Tuning a minibinder against the laminin G-like domain of collagen XXI

One loop glutamate, the only target residue to form a salt bridge with the starting binder, stands out in a site rich in prolines and other nonpolar side chains. The target is the laminin G-like domain of the human collagen alpha-1(XXI) chain, and the binder is a helical protein of 79 residues. Every structure and binding outcome here comes from computational prediction rather than measurement.

Target sequence: GFDILLGLDVNKKVKKRIQLSPKKIKGYEVTSKVDLSELTSNVFPEGLPPSYVFVSTQRFKVKKIWDLWRILTIDGRPQIAVTLNGVDKILLFTTTSVINGSQVVTFANPQVKTLFDEGWHQIRLLVTEQDVTLYIDDQQIENKPLHPVLGILINGQTQIGKYSGKEETVQFDVQKLRIYCDP

Starting binder: SEELRERRKAAVEELIKIRDRYRRGDDLDSLIRETVRELYKVLSAKERNDIIIKAQKVALKGDWQKFFDYTVEFVRRLL

Predicted complex (target, then binder):
């Protein structure tokens, strides 16, 4: 698997830690002054396979629309994005499409609203060649079809914790951000 | 390597079959998915980046004959 926190040097860039027990540091408190960006070629030199699992554990108070994780083209357009829409309390998954260049899958099931209760939650997206399945706190929420995907360009940036369409960093807490390519 | 070359030869044969099925009117969605699968078997990330730029151009125009022709020719040139 790939540790996105490690790939973006979060341990060097984020000073504030969250400790849940005396023996274990559990995560990072990300402030708006930190830039969590890295060249995609450094983070994912082999790109992404058509099937993978995205896993994150986070809490946040943000009421706006922001990208927990995104992979941009060189000109700044999203190729992959996990977007938390705090206005409507929904989750959006953006990926590539052979037919249309890109596609957006919307997860608006009422259970998705729990992500926005300011508590710790695990998001898991199981991405296959055919569909994407959302799990929240180990509960399967929804499965939705995907149009055929064609890999990602690795000549842009990979980022975490950015307002959608902007380079400003979102204030949020994170314990885990990983990609597993071996389902 | 010699192993990769043999895998690429096999992929070209499959891509030619996929192109023939397109000409016969098989389901486009299925053929695109099969093509992508074959490309992932034999192309590096850098090679995939090269083909994405050109393949997207023809796919957005709806020229699927050129799309399938291009994928065959791209892998063949790597032999």
């Amino acid at each position: 698997g790939f540790d996105i926190l490690l790939g973006l040097d979060v341990n060097k860039k984020v000073k504030k830690r969250i400790q849940l027990s005396p023996k274990k540091i559990k995560g990072y408190e990300v402030t708006s002054k930190v830039d969590l960006s890295e060249l995609t070629s450094n983070v994912f030199p082999e790109g992404l396979p058509p099937s993978y699992v995205f896993v994150s554990t986070q809490r946040f108070k943000v009421k706006k629309i922001w990208d927990l994780w995104r992979i941009l083209t060189i000109d700044g357009r999203p190729q992959i994005a996990v977007t938390l829409n705090g206005v409507d309390k929904i989750l959006l998954f953006t990926t590539t499409s052979v037919i249309n260049g890109s596609q957006v899958v919307t997860f608006a099931n009422p259970q998705v609203k729990t992500l926005f209760d300011e508590g710790w939650h695990q998001i898991r997206l199981l991405v296959t060649e055919q569909d994407v399945t959302l799990y929240i706190d180990d509960q399967q929420i929804e499965n939705k079809p995907l149009h055929p995907v064609l890999g990602i360009l690795i000549n842009g940036q990979t980022q975490i914790g950015k307002y959608s369409g902007k380079e400003e960093t979102v204030q949020f807490d994170v314990q885990k951000l990983r990609i597993y390519c071996d389902p | 390597s010699e192993e990769l070359r043999e895998r690429r030869k096999a992929a070209v044969e499959e891509l030619i079959k996929i192109r023939d099925r397109y000409r016969r009117g098989d389901d486009l969605d299925s053929l695109i998915r099969e093509t992508v699968r074959e490309l992932y078997k034999v192309l590096s990330a850098k090679e995939r980046n090269d083909i994405i730029i050109k393949a997207q151009k023809v796919a957005l125009k709806g020229d699927w004959q050129k799309f399938f022709d291009y994928t065959v020719e791209f892998v063949r040139r790597l032999l």

The binder's second helix lies against target Pro50, Glu129 and Pro148, its third against the loop from Leu150 to Ile154, and its fourth against Val98 and Ile99. Each mutant is made from, and compared with, the best design so far, called the reference.

What happens when D29A removes a negative charge from helix 2 and N49D adds one to helix 3? The pair is predicted to improve binding and becomes the reference. Ala29 rests on target Pro148, as the aspartate does, and Asp49 keeps the asparagine's contact with Leu153 and hydrogen bond to the Ile154 backbone. Elsewhere, binder Gln56 gains a hydrogen bond to the target's Val98 backbone. Alanine may suit the nonpolar proline better, but neither mutation is tested alone.

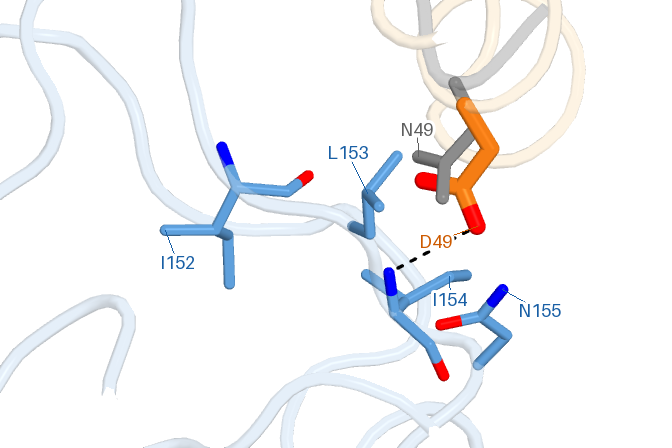
N49D beside target Leu153 and Ile154, with the old side chain gray, the new one orange and target residues blue. In every panel, a dashed line is a polar contact in that particular model; only those that persist from model to model count as bonds in the text.

How does Y40Q, in helix 2, fare? It is predicted to impair binding severely. Tyr40 lies against target Leu48, Pro49 and Pro50 and hydrogen-bonds to the Leu48 backbone, whereas the glutamine mutant cannot be placed reliably on the target. Aromatic rings stack well on prolines, so losing the ring is a plausible cause.

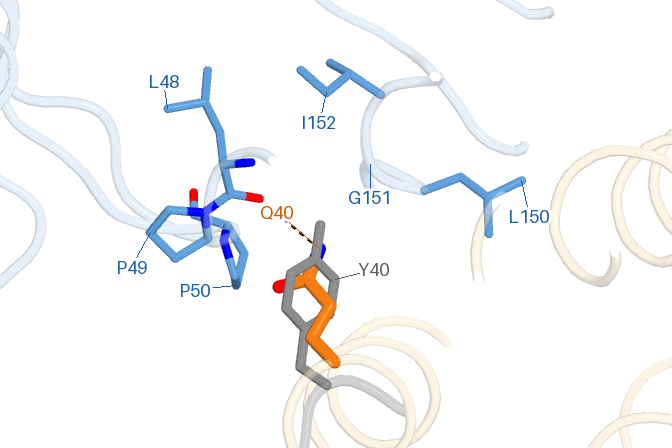
Y40Q near target Leu48, Pro49 and Pro50.

And the shorter amide, Y40N? Again, predicted binding is greatly impaired, and no convincing bound arrangement emerges. Asparagine can form hydrogen bonds, but probably offers the target's prolines too little surface.

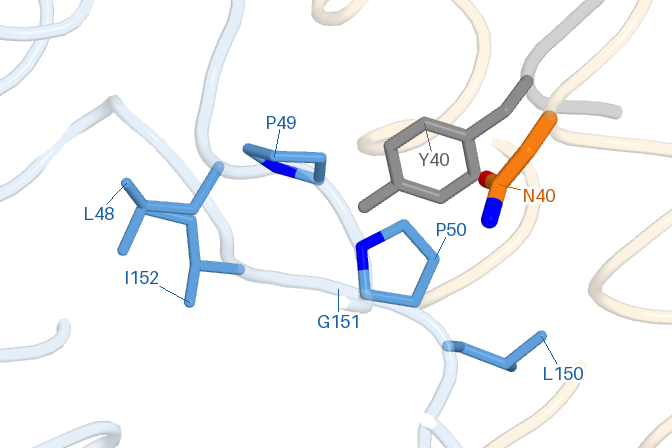
Y40N near target Leu48, Pro49 and Pro50.

What about R37K in helix 2 with Q56Y in helix 3? Together they are predicted to impair binding sharply. Lys37 preserves the salt bridge to target Glu129 but lacks the arginine's packing against it. Tyr56 gives up the glutamine's hydrogen bond and packing at target Val98, reaching Thr96 and Leu150 instead. Binder Leu60, Trp64 and Phe67 also lose contacts along Val98 to Asn100, suggesting a disturbed fit on that side.

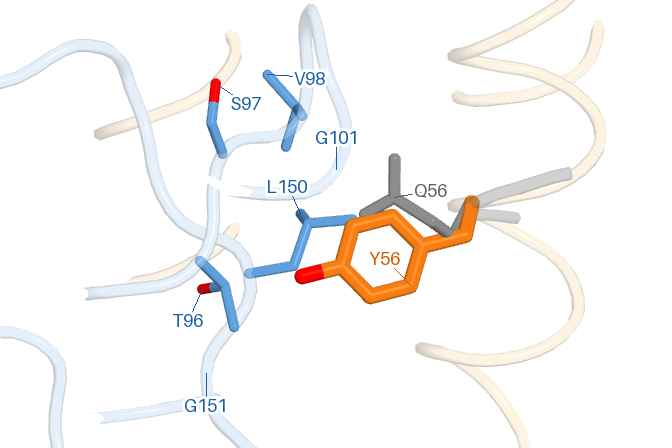
Q56Y among target Thr96, Val98 and Leu150.

What follows from making helix 3 more polar with I53E, Q56E and L60S? The prediction is a large impairment of binding. Glu53 still meets target Leu153, Glu56 shifts from Val98 to Leu150 and loses the backbone hydrogen bond, and Ser60 lacks the leucine's contact with Asn100. Holding carboxylates against leucines is probably costly, though the shortened side chain at 60 may contribute.

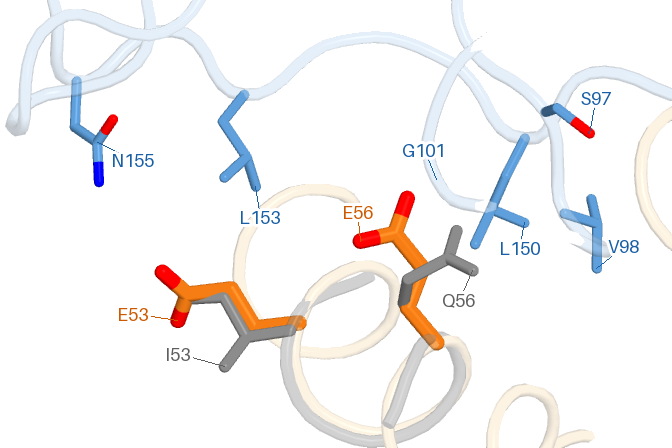
Q56E and I53E with target Val98, Leu150 and Leu153.

How do R33I and Y40R work out, both in helix 2? They are predicted to impair binding greatly. Arg33 hydrogen-bonds to the target backbone at Glu129 and Leu146; isoleucine still touches Glu129 and Pro148, but its side chain cannot make those bonds. Arg40 retains the tyrosine's hydrogen bond and proline contacts, which points suspicion toward position 33 without isolating it.

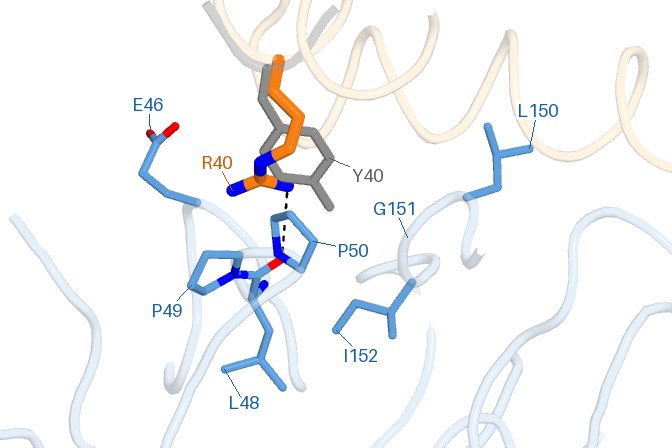
Y40R beside target Leu48, Pro49 and Pro50.

What if R33K is paired with D49W? Binding is predicted to be heavily impaired. The mutant has no dependable placement on the target, so any explanation rests on the reference. Lysine keeps the charge but may not reproduce arginine's branched hydrogen bonding, and tryptophan may crowd the spot where Asp49 meets the target's Ile154 backbone.

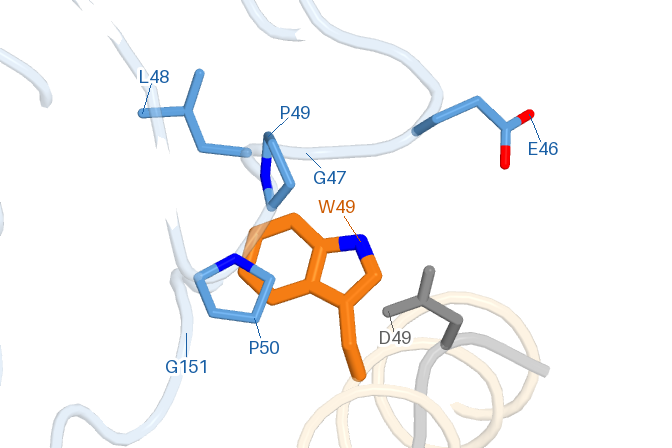
D49W near target Glu46, Leu48 and Pro50, with the old binder laid onto the new pose.

Does S30D, in helix 2, make a difference? Predicted binding is essentially unchanged, and the reference keeps its serine. Neither side chain makes lasting contact with the target, which may be why the added charge is tolerated.

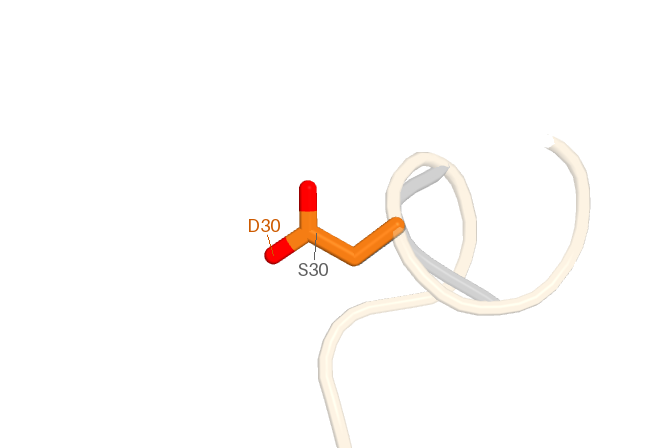
S30D, with no target residue close enough to be drawn.

What does R33Y do by itself? This mutation is predicted to impair binding severely, leaving no well-defined complex. Besides its backbone hydrogen bonds, Arg33 lies along target Glu129, Gln130 and Pro148. A rigid ring with one hydroxyl probably cannot replace that combination of flexible reach and hydrogen-bond donors.

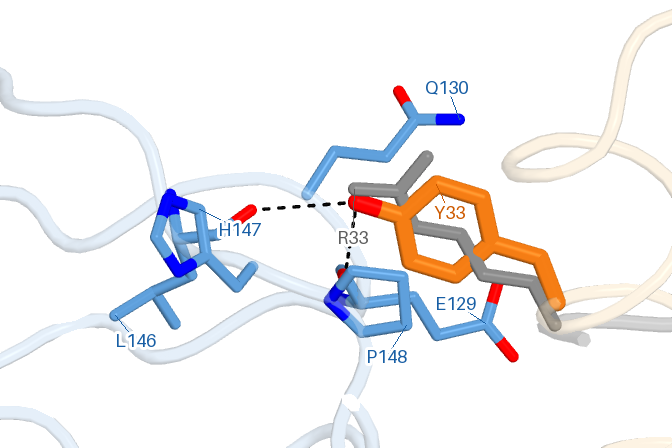
R33Y with target Glu129, Gln130, Leu146 and Pro148.

Where do E38Q and Y40H in helix 2, with W64F in helix 4, take the design? The trio is predicted to improve binding, and all three are carried forward. Position 38 stays clear of the target. His40 keeps only the Pro50 contact, and Phe64 merely grazes Val98 and Ile99, where tryptophan sits more fully. Binder Gln56 and Ala59 gain packing on target Leu150 and Val98, respectively. Smaller rings might let helix 3 settle closer, but the contacts do not clearly explain the gain.

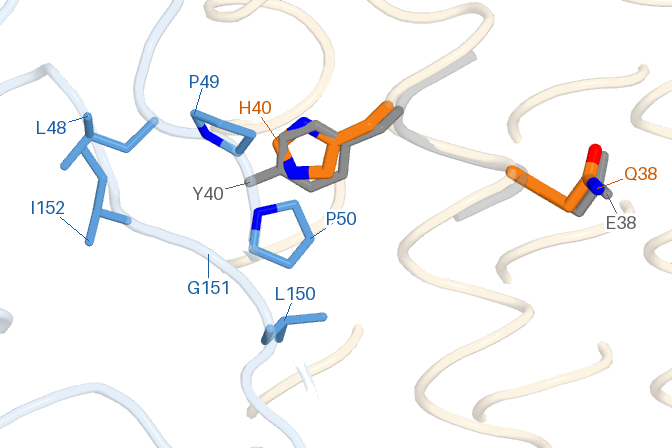
Y40H and E38Q, shown with target Leu48, Pro49 and Pro50.

What comes of restoring three starting residues through A29D, H40Y and D49N? Doing so is predicted to impair binding. Tyr40 regains its contacts with target Leu48 and Pro49, Asp29 returns a charge beside Pro148, and Asn49 keeps the hydrogen bond to Ile154 but loses packing there. The result agrees with the earlier comparisons and shows that an extra hydrogen bond need not mean a better design.

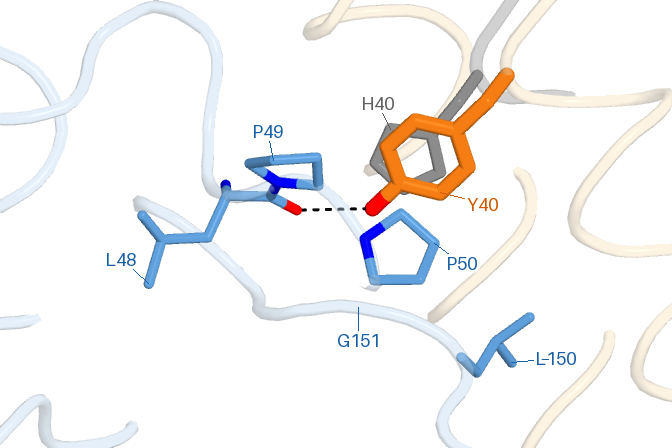
H40Y beside target Leu48, Pro49 and Pro50.

How about D26E, in a binder loop, with Q38E and H40Q? This set is predicted to impair binding too. Positions 26 and 38 make no steady target contact before or after, and Gln40 touches Pro50 as histidine does, while binder Gln56 loses its packing on target Leu150. A preference for a ring at 40 would fit, although the charge restored at 38 could also matter.

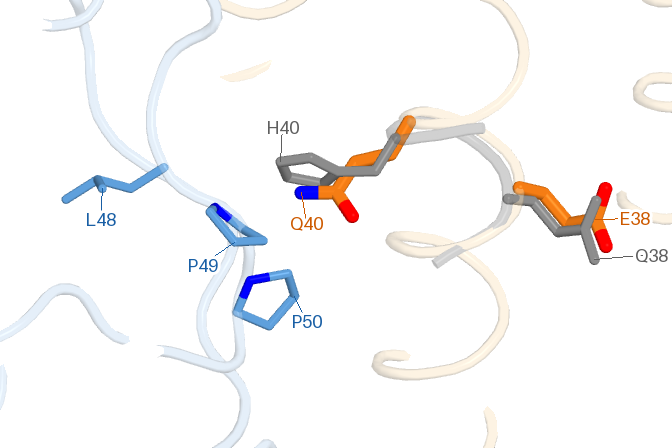
H40Q and Q38E, shown with target Leu48, Pro49 and Pro50.

What is the effect of L39W, in helix 2? It is predicted to improve binding, and the mutant becomes the reference. Leu39 has no steady contact with the target, but tryptophan reaches Leu150. Covering that nonpolar side chain with a broad ring apparently outweighs the losses elsewhere: binder Ala59 and Phe67 leave target Val98, and Gln56 drops a hydrogen bond to the Ser97 backbone.

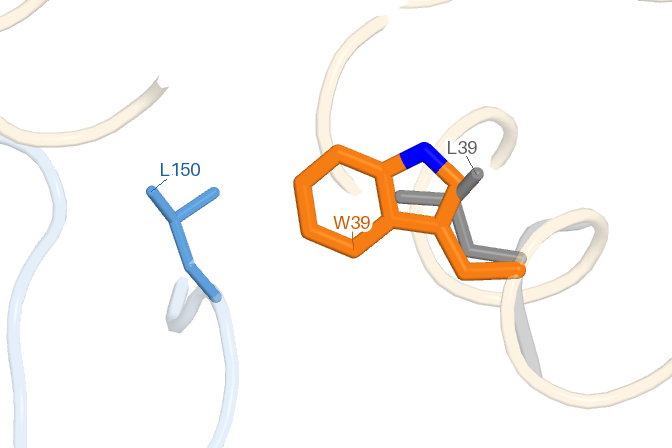
L39W beside target Leu150.

How does the binder respond to R33T and D49V? A large impairment of binding is predicted. Thr33 touches only target Glu129 and Val49 only Leu153, so the hydrogen bonds from both positions to the target backbone disappear. Threonine is probably too short to stand in for arginine, and valine has no polar side-chain atoms.

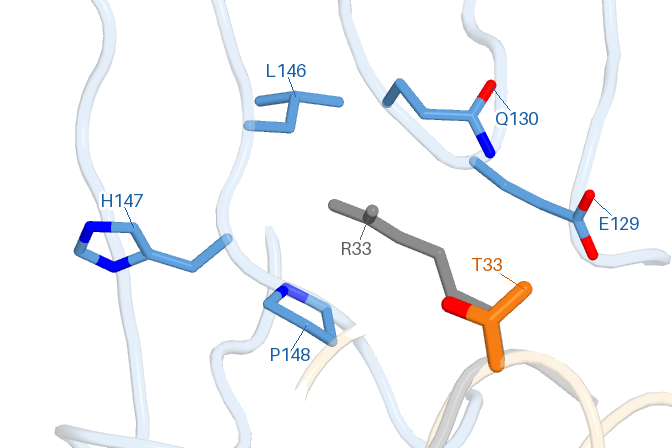
R33T with target Glu129, Gln130, Leu146 and Pro148.

The best design overall is the L39W mutant, which also carries D29A, E38Q, Y40H, N49D and W64F. Its interface is confidently modelled, and it is predicted to bind far better than the start.

Final binder: SEELRERRKAAVEELIKIRDRYRRGDDLASLIRETVRQWHKVLSAKERDDIIIKAQKVALKGDFQKFFDYTVEFVRRLL

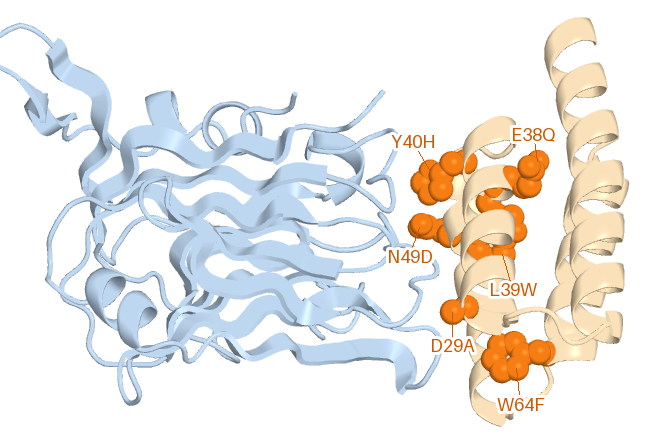
The final complex, with the target pale blue, the binder pale orange and side chains that differ from the start as orange spheres.

The predictions favor a binder that covers this target's nonpolar loops while hydrogen-bonding to their backbone. On helix 2, that means arginine at 33 for the backbone of target Glu129 and Leu146, tryptophan at 39 for Leu150, and a ring at 40 for Pro50, with histidine in the best combination. Ala29 on target Pro148 and Arg37 paired with Glu129 complete that face, though neither is tested alone.

On the other helices, the favored design has Asp49 and Gln56 bonding to the target backbone at Ile154 and Val98, surrounded by nonpolar side chains at 52, 53, 60, 64 and 67. The predictions argue against replacing Arg33 or putting an amide at 40. Less certainly, since these mutations come in groups, they also disfavor nonpolar residues at 49, tyrosine at 56, and glutamates at 53 and 56 facing the target's leucines.